The starting design is a 74-residue minibinder that rests its second and third helices against small ribosomal subunit protein uS10c. Every structure and effect reported here comes from computation, not measurement.

Target: MVRPLNDFHEAKVRIKLSSYSASLLNLSCNNVLQSIKESNTSVKGPVFLPTRRRVYCVLRSPHVNKDSREHFEIRSHFRIIDISSCSSETIEMLMRLDLPTGVNIEIKT

Starting design: SEEDEAMVRELKRRLRGVLRAAQRLYRKHGSPLALKFIGYVERALEVNELNELMARHNLAMAVFELIEGYVESQ

Predicted complex (target, then binder):
Amino acid sequence: MVRPLNDFHEAKVRIKLSSYSASLLNLSCNNVLQSIKESNTSVKGPVFLPTRRRVYCVLRSPHVNKDSREHFEIRSHFRIIDISSCSSETIEMLMRLDLPTGVNIEIKT
Amino acid sequence: SEEDEAMVRELKRRLRGVLRAAQRLYRKHGSPLALKFIGYVERALEVNELNELMARHNLAMAVFELIEGYVESQ
């Protein structure tokens, strides 16, 4: 009887990178891919996710006496890198990453 | 500044939580990878500059989830 051998060794590891700066995100994504490539791990990506926008409506000054407010837009950029499996060597190389301030990393299994 | 110092204290509190979790993982599995990660977190806790500490904290959080999944699957 063949059971699905969908143990954790077959599950994909998903690395999600985000940043307010697309240029920083691109650089960081390339650094991550280089590190993973050196450990001979099968990699899919990067996948570009839709940019998230947040719009803020705030007063510019405590003395402002206006009917309209300033609007600020903050954009968050996202990339996904999928790994078929991670070896201990891959994880050790990830620990050596030097991600710049402003780039956030999340990992899902 | 006082705001920076408060953030440093909070980041270190979170890192100490991660450290305890990594130590439990090491005691449970004896993984050399968990031991190396413990060393990484301990070195990160010595940092007092906010930007560097934040970068180390963010990486530690992401990497720990990966280590936990890897070690638990062994």

On binder helix 2, L33 meets target S88 and I91, K36 forms a salt bridge with target E92, and F37 lies against target M95. On helix 3, L59, A62, V63, L66, I67 and Y70 cover a largely hydrophobic target surface that includes I91, L94, M95, L97, I105 and I107. Each variant is built on the current lead, initially this design, and compared with it.

## Variant 1: L66F

Is L66F likely to strengthen binding?

Prediction: No, it probably weakens it greatly. The helix 3 leucine nestles among target V13, C86, I91 and I107. With phenylalanine, the binder cannot be placed reliably, perhaps because the ring is too bulky for this pocket.

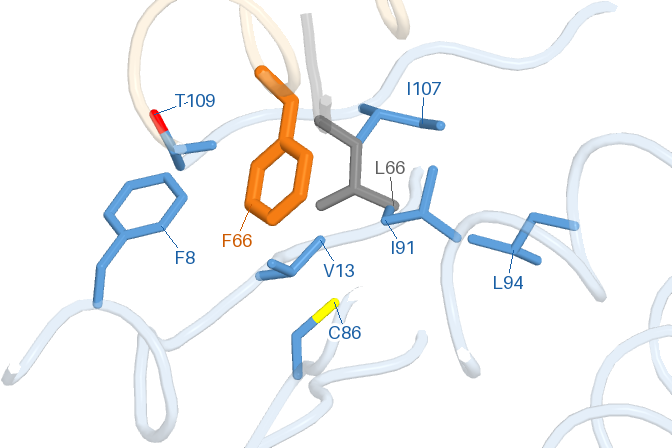
L66F near target V13, C86, I91 and I107, with the old side chain gray, the new one orange and target residues blue. Only one of the repeated predictions is pictured each time, with dashes for its possible hydrogen bonds; the text goes by what most predictions agree on, which may be fewer bonds.

## Variant 2: L33A

Imagine a binder that differs from the current lead only by L33A. How would its affinity compare?

Prediction: Much lower. Alanine probably cannot reach across target S88 and I91 as the helix 2 leucine does, though the variant's position is too uncertain to confirm this.

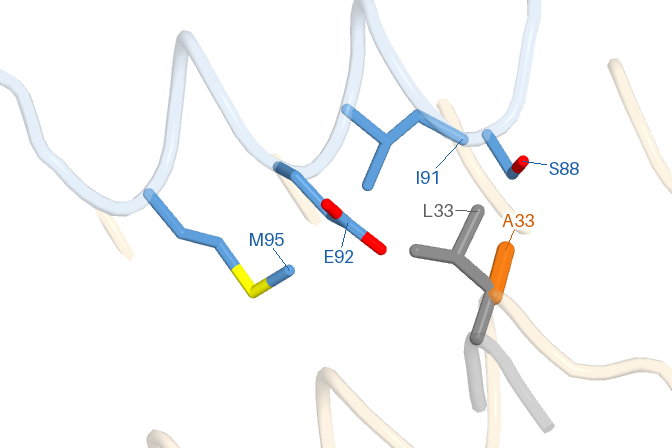
L33A beside target S88, I91, E92 and M95.

## Variant 3: K36Y+Y70H

In what direction, if any, would K36Y+Y70H move binding?

Prediction: Downward. K36Y removes the charge that pairs with target E92, while Y70H shrinks the ring covering target S87, S88 and I91. No dependable arrangement emerges, and either substitution could be responsible.

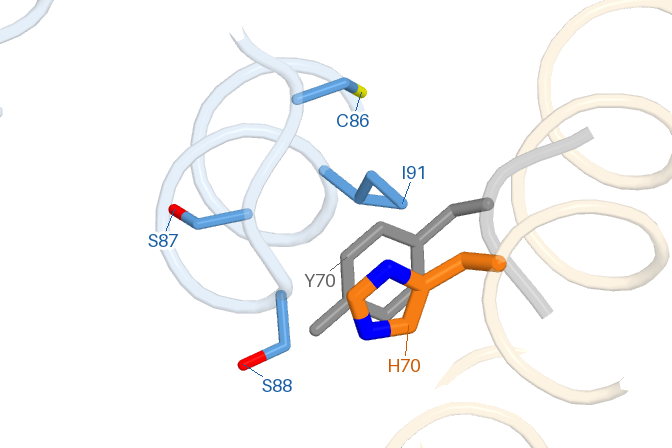
Y70H beside target C86, S87, S88 and I91.

## Variant 4: L33F

Does L33F do anything to binding at all?

Prediction: Yes, it weakens it sharply. Leucine's fit against target S88 and I91 gives way to an uncertain placement. Since alanine also fares badly, size and shape seem to matter alongside hydrophobicity.

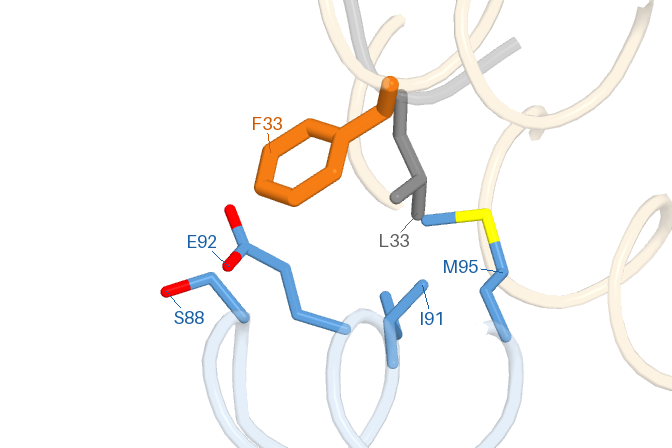
L33F near target S88, I91, E92 and M95.

## Variant 5: I67V

Does I67V undermine what the current lead already does well?

Prediction: No, it builds on it. The helix 3 isoleucine presses against target I91, whereas valine only grazes target I91 and M95. Losing one carbon may let neighboring side chains settle better. I67V is carried forward.

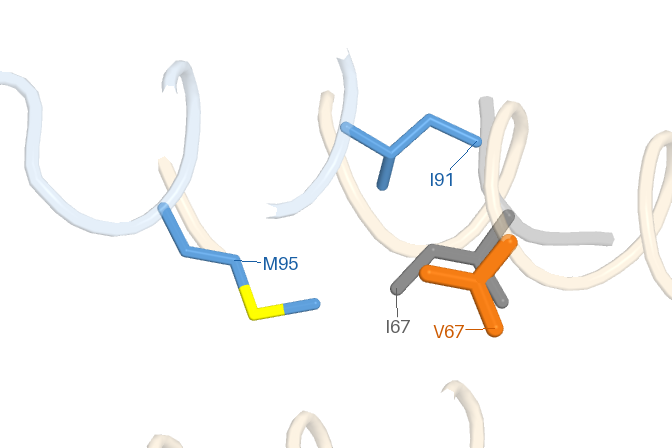
I67V beside target I91 and M95.

## Variant 6: Y40M

Is the Y40M variant predicted to be the better binder?

Prediction: Yes, better. The helix 2 tyrosine hardly reaches target M95, while methionine lies against it. A flexible, nonpolar chain plausibly follows that surface more easily than a rigid ring. Y40M joins the current lead.

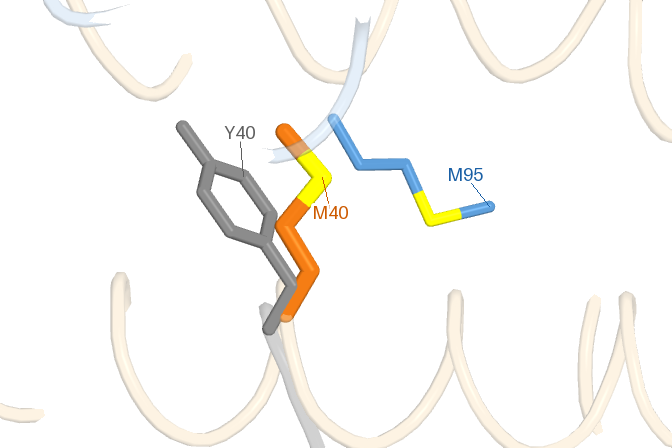
Y40M beside target M95.

## Variant 7: F37K

Is F37K likely to strengthen binding?

Prediction: No, it probably weakens it severely. The helix 2 phenylalanine covers target M95, and with lysine the binding geometry is unresolved. Burying a charge on this nonpolar patch is likely costly.

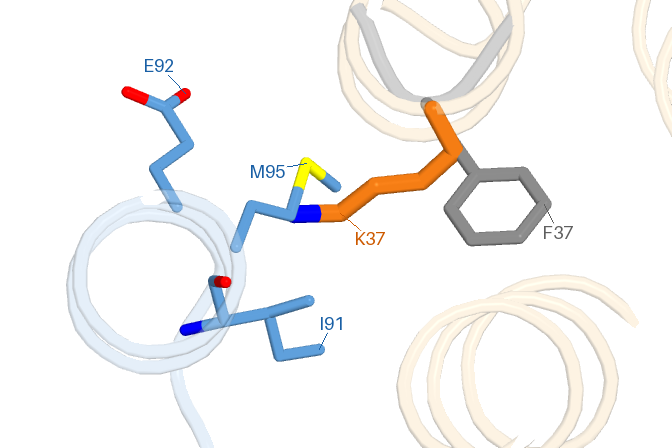
F37K, overlaid on the earlier design's pose, near target I91, E92 and M95.

## Variant 8: L59F+L66I

Imagine the current lead with L59F+L66I in helix 3. How would its affinity compare?

Prediction: Much lower. Position 59 keeps target I105 but trades target L97 for L99, and position 66 loses target C86. Binder N51, A62 and V63 also lose contacts. The new shapes may unseat the helix, but their effects cannot be separated.

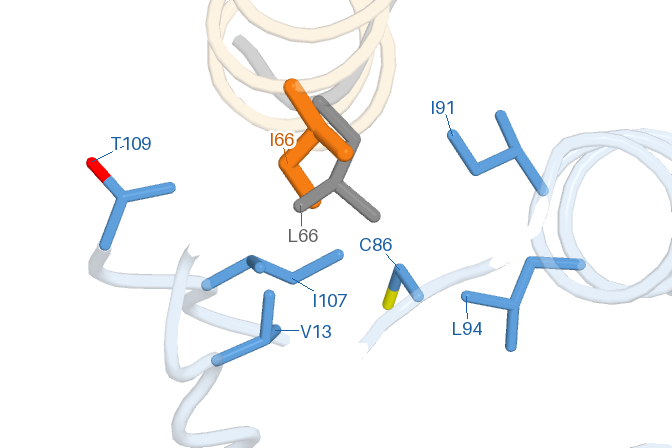
L66I among target V13, C86, I91 and I107.

## Variant 9: L66Y

In what direction, if any, would L66Y move binding?

Prediction: Steeply downward. No reliable arrangement replaces leucine's seat among target V13, C86, I91 and I107. As with phenylalanine, the ring probably crowds the pocket.

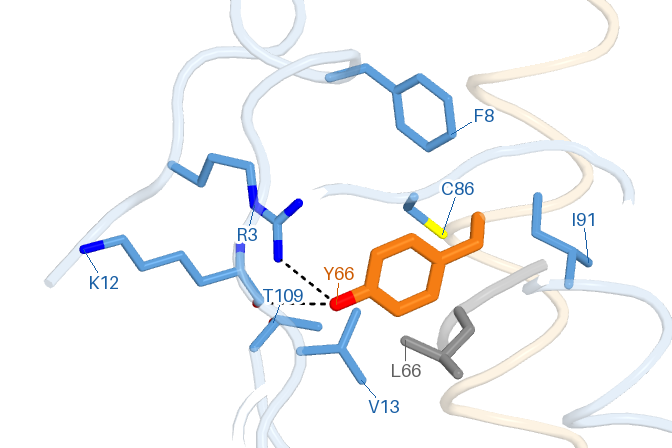
L66Y near target F8, V13, C86 and I91.

## Variant 10: A55T+L59H

Does A55T+L59H do anything to binding at all?

Prediction: Yes, it strengthens it. On helix 3, A55 only skims target L99, whereas T55 rests on target T101, which binder N51 releases. H59 keeps leucine's contacts with target L97 and I105, adds target L99 and hydrogen-bonds to the backbone of target L94. Either substitution may contribute, and both are carried forward.

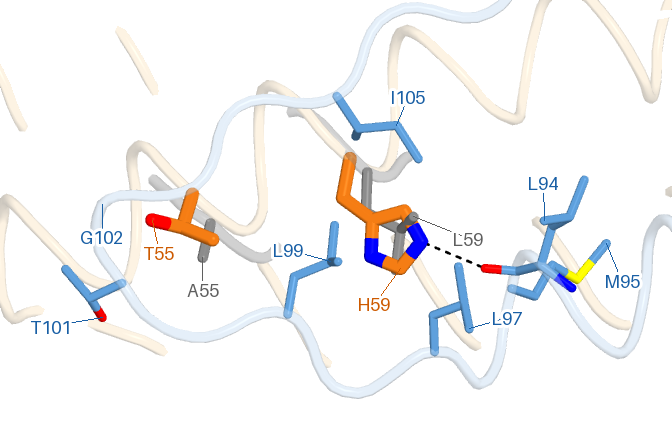
A55T+L59H near target L94, L97, L99, T101 and I105.

## Variant 11: L33G

Does L33G undermine what the current lead does well?

Prediction: Yes, badly. Binder L33 now touches target S88, I91, E92 and M95. Glycine removes that side chain and may loosen helix 2; where the variant sits is unclear.

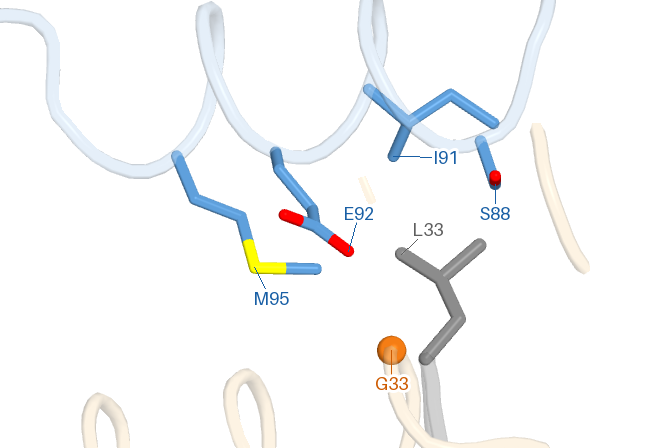
L33G, overlaid on the earlier design's pose, near target S88, I91, E92 and M95.

## Variant 12: H59M

Is the H59M variant predicted to be the better binder?

Prediction: No, worse. Methionine keeps target L99 and I105 but loses target L97 and the backbone hydrogen bond. Binder T55 and V63 also lose contacts. This suggests that histidine's combination of ring packing and hydrogen bonding matters in itself.

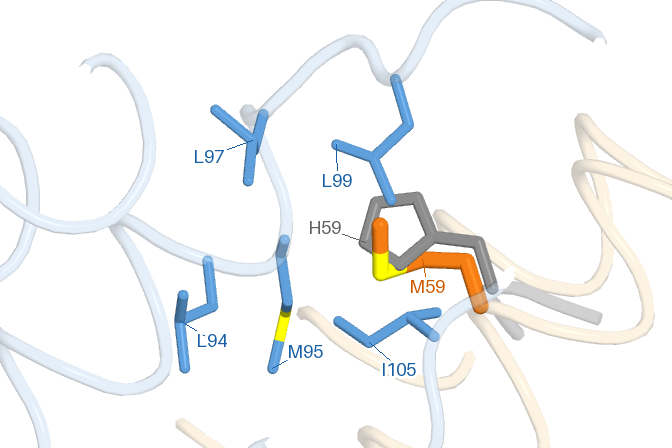
H59M among target L94, L97, L99 and I105.

## Variant 13: L33F

Is L33F likely to strengthen binding in the current lead's updated background?

Prediction: No, it probably weakens it greatly again. Phenylalanine keeps target S88 and M95 but loses I91 and E92. Binder K36, F37 and Y70 also give up contacts, although K36 gains target M95. The ring seems to displace its neighbors.

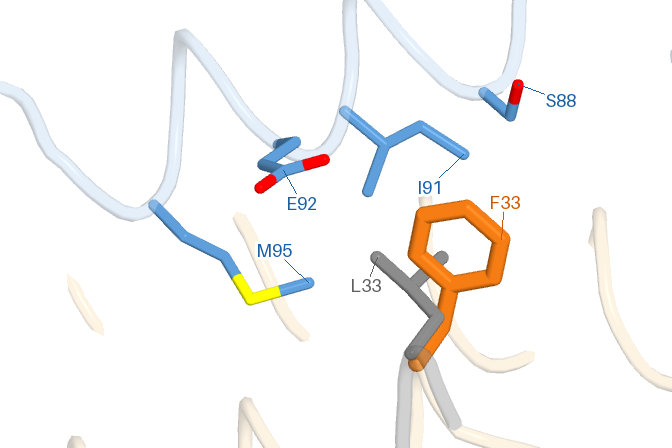
L33F beside target S88, I91, E92 and M95.

## Variant 14: A62Y

Imagine the current lead with only A62Y added. How would its affinity compare?

Prediction: Roughly unchanged. This helix 3 position keeps target I107 and gains target E106, while binder T55 loses target T101. Gain and loss may cancel, and alanine stays.

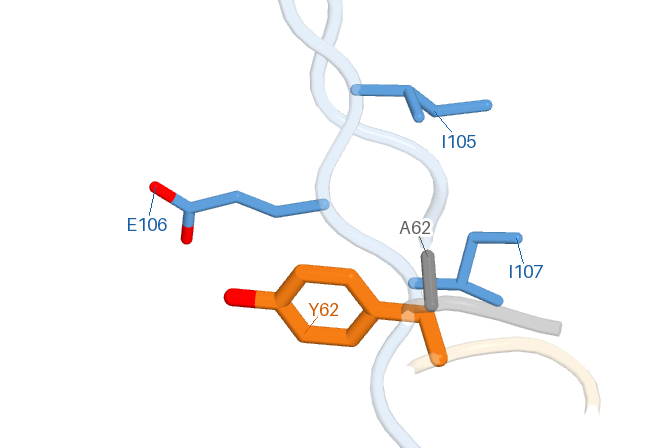
A62Y beside target I105, E106 and I107.

## Variant 15: A62S

In what direction, if any, would A62S move binding?

Prediction: It stays about level. Serine retains target I107 and hydrogen-bonds to the backbone of target I105. That bond may merely repay the cost of stripping water from the hydroxyl. The current lead stands.

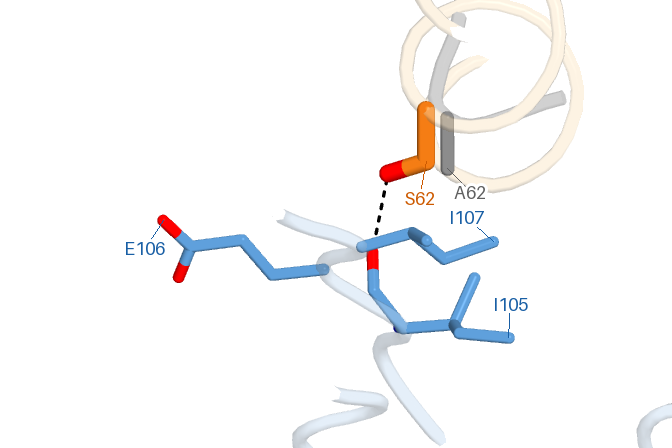
A62S beside target I105, E106 and I107.

## Variant 16: E65P

Does E65P do anything to binding at all?

Prediction: Yes, it strengthens it. Glutamate only brushes target I107, and proline makes no lasting contact. Binder H59 gains target M95 as binder V63 loses it, and binder L33 leaves target S88. These shifts do not clearly explain the gain, especially as proline usually strains a helix. E65P is carried forward.

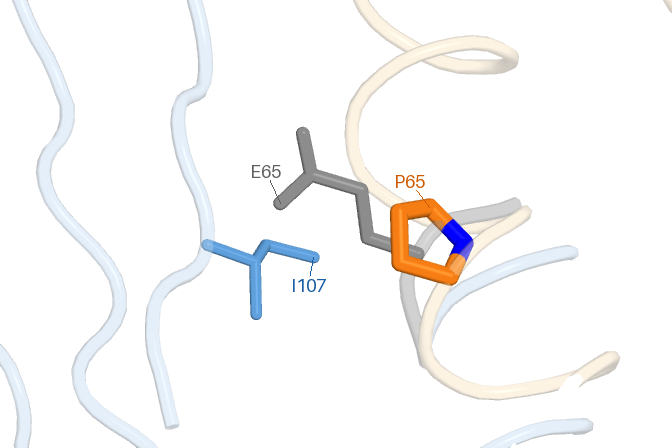
E65P near target I107.

## Variant 17: D4E

Does D4E undermine what the current lead does well?

Prediction: No, it keeps pace. This helix 1 substitution preserves the charge, and neither side chain holds a contact with the target. It is not retained.

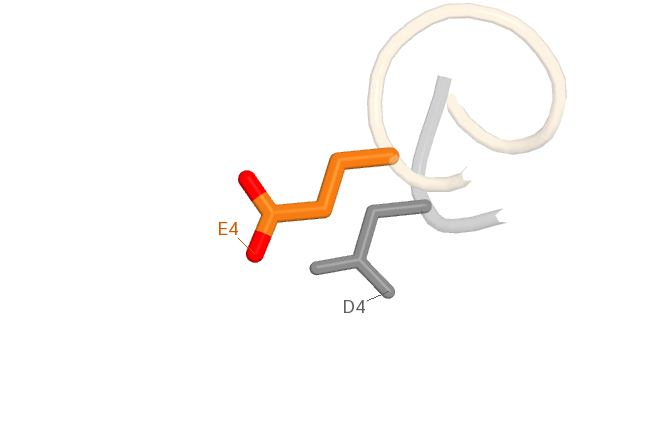
D4E, with no target residue close enough to show.

## Variant 18: G69V

Is the G69V variant predicted to be the better binder?

Prediction: No, comparable. The helix 3 glycine scarcely meets target F8, and valine finds no steady partner, although binder V63 regains target M95. The position appears peripheral, and glycine stays.

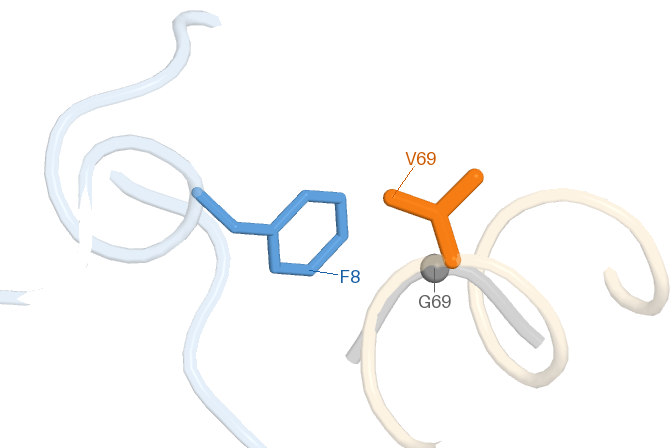
G69V near target F8.

## What this target wants

The best design overall carries Y40M+A55T+L59H+E65P+I67V. Its interface is modelled with confidence, and it is predicted to be a far better binder than the start.

Final design: SEEDEAMVRELKRRLRGVLRAAQRLYRKHGSPLALKFIGMVERALEVNELNELMTRHNHAMAVFPLVEGYVESQ

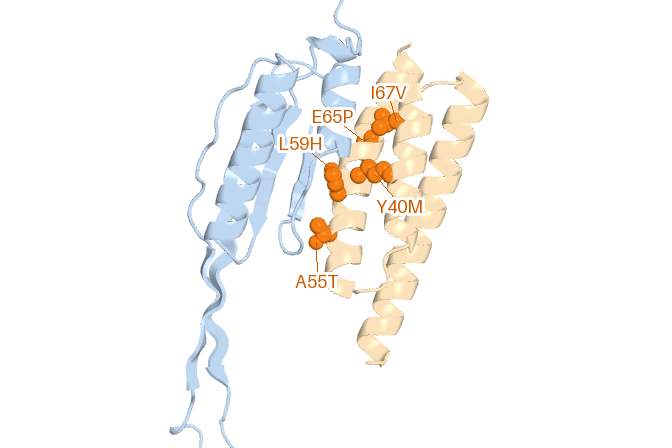
The final complex, with the target pale blue, the binder pale orange and side chains that differ from the start as orange spheres.

The predictions favor leucines at binder positions 33 and 66, both against target I91, and nonpolar side chains such as F37 and M40 around target M95. Beside these, position 67 does better with valine than with isoleucine.

Toward the target loop around L99 and T101, they favor side chains that both pack and hydrogen-bond. In the final model, binder H59 and T55 bond to the backbones of target L94 and G102, respectively, and binder N58 bonds to target N104. Binder K36, paired with target E92, and binder Y70 are worth keeping, though they are tested only together.

The substitutions to avoid are smaller or aromatic residues at binder position 33, aromatics at 66, lysine at 37 and methionine in place of H59. Position 62 accepts alanine, serine or tyrosine about equally, so an extra contact does not by itself raise predicted affinity.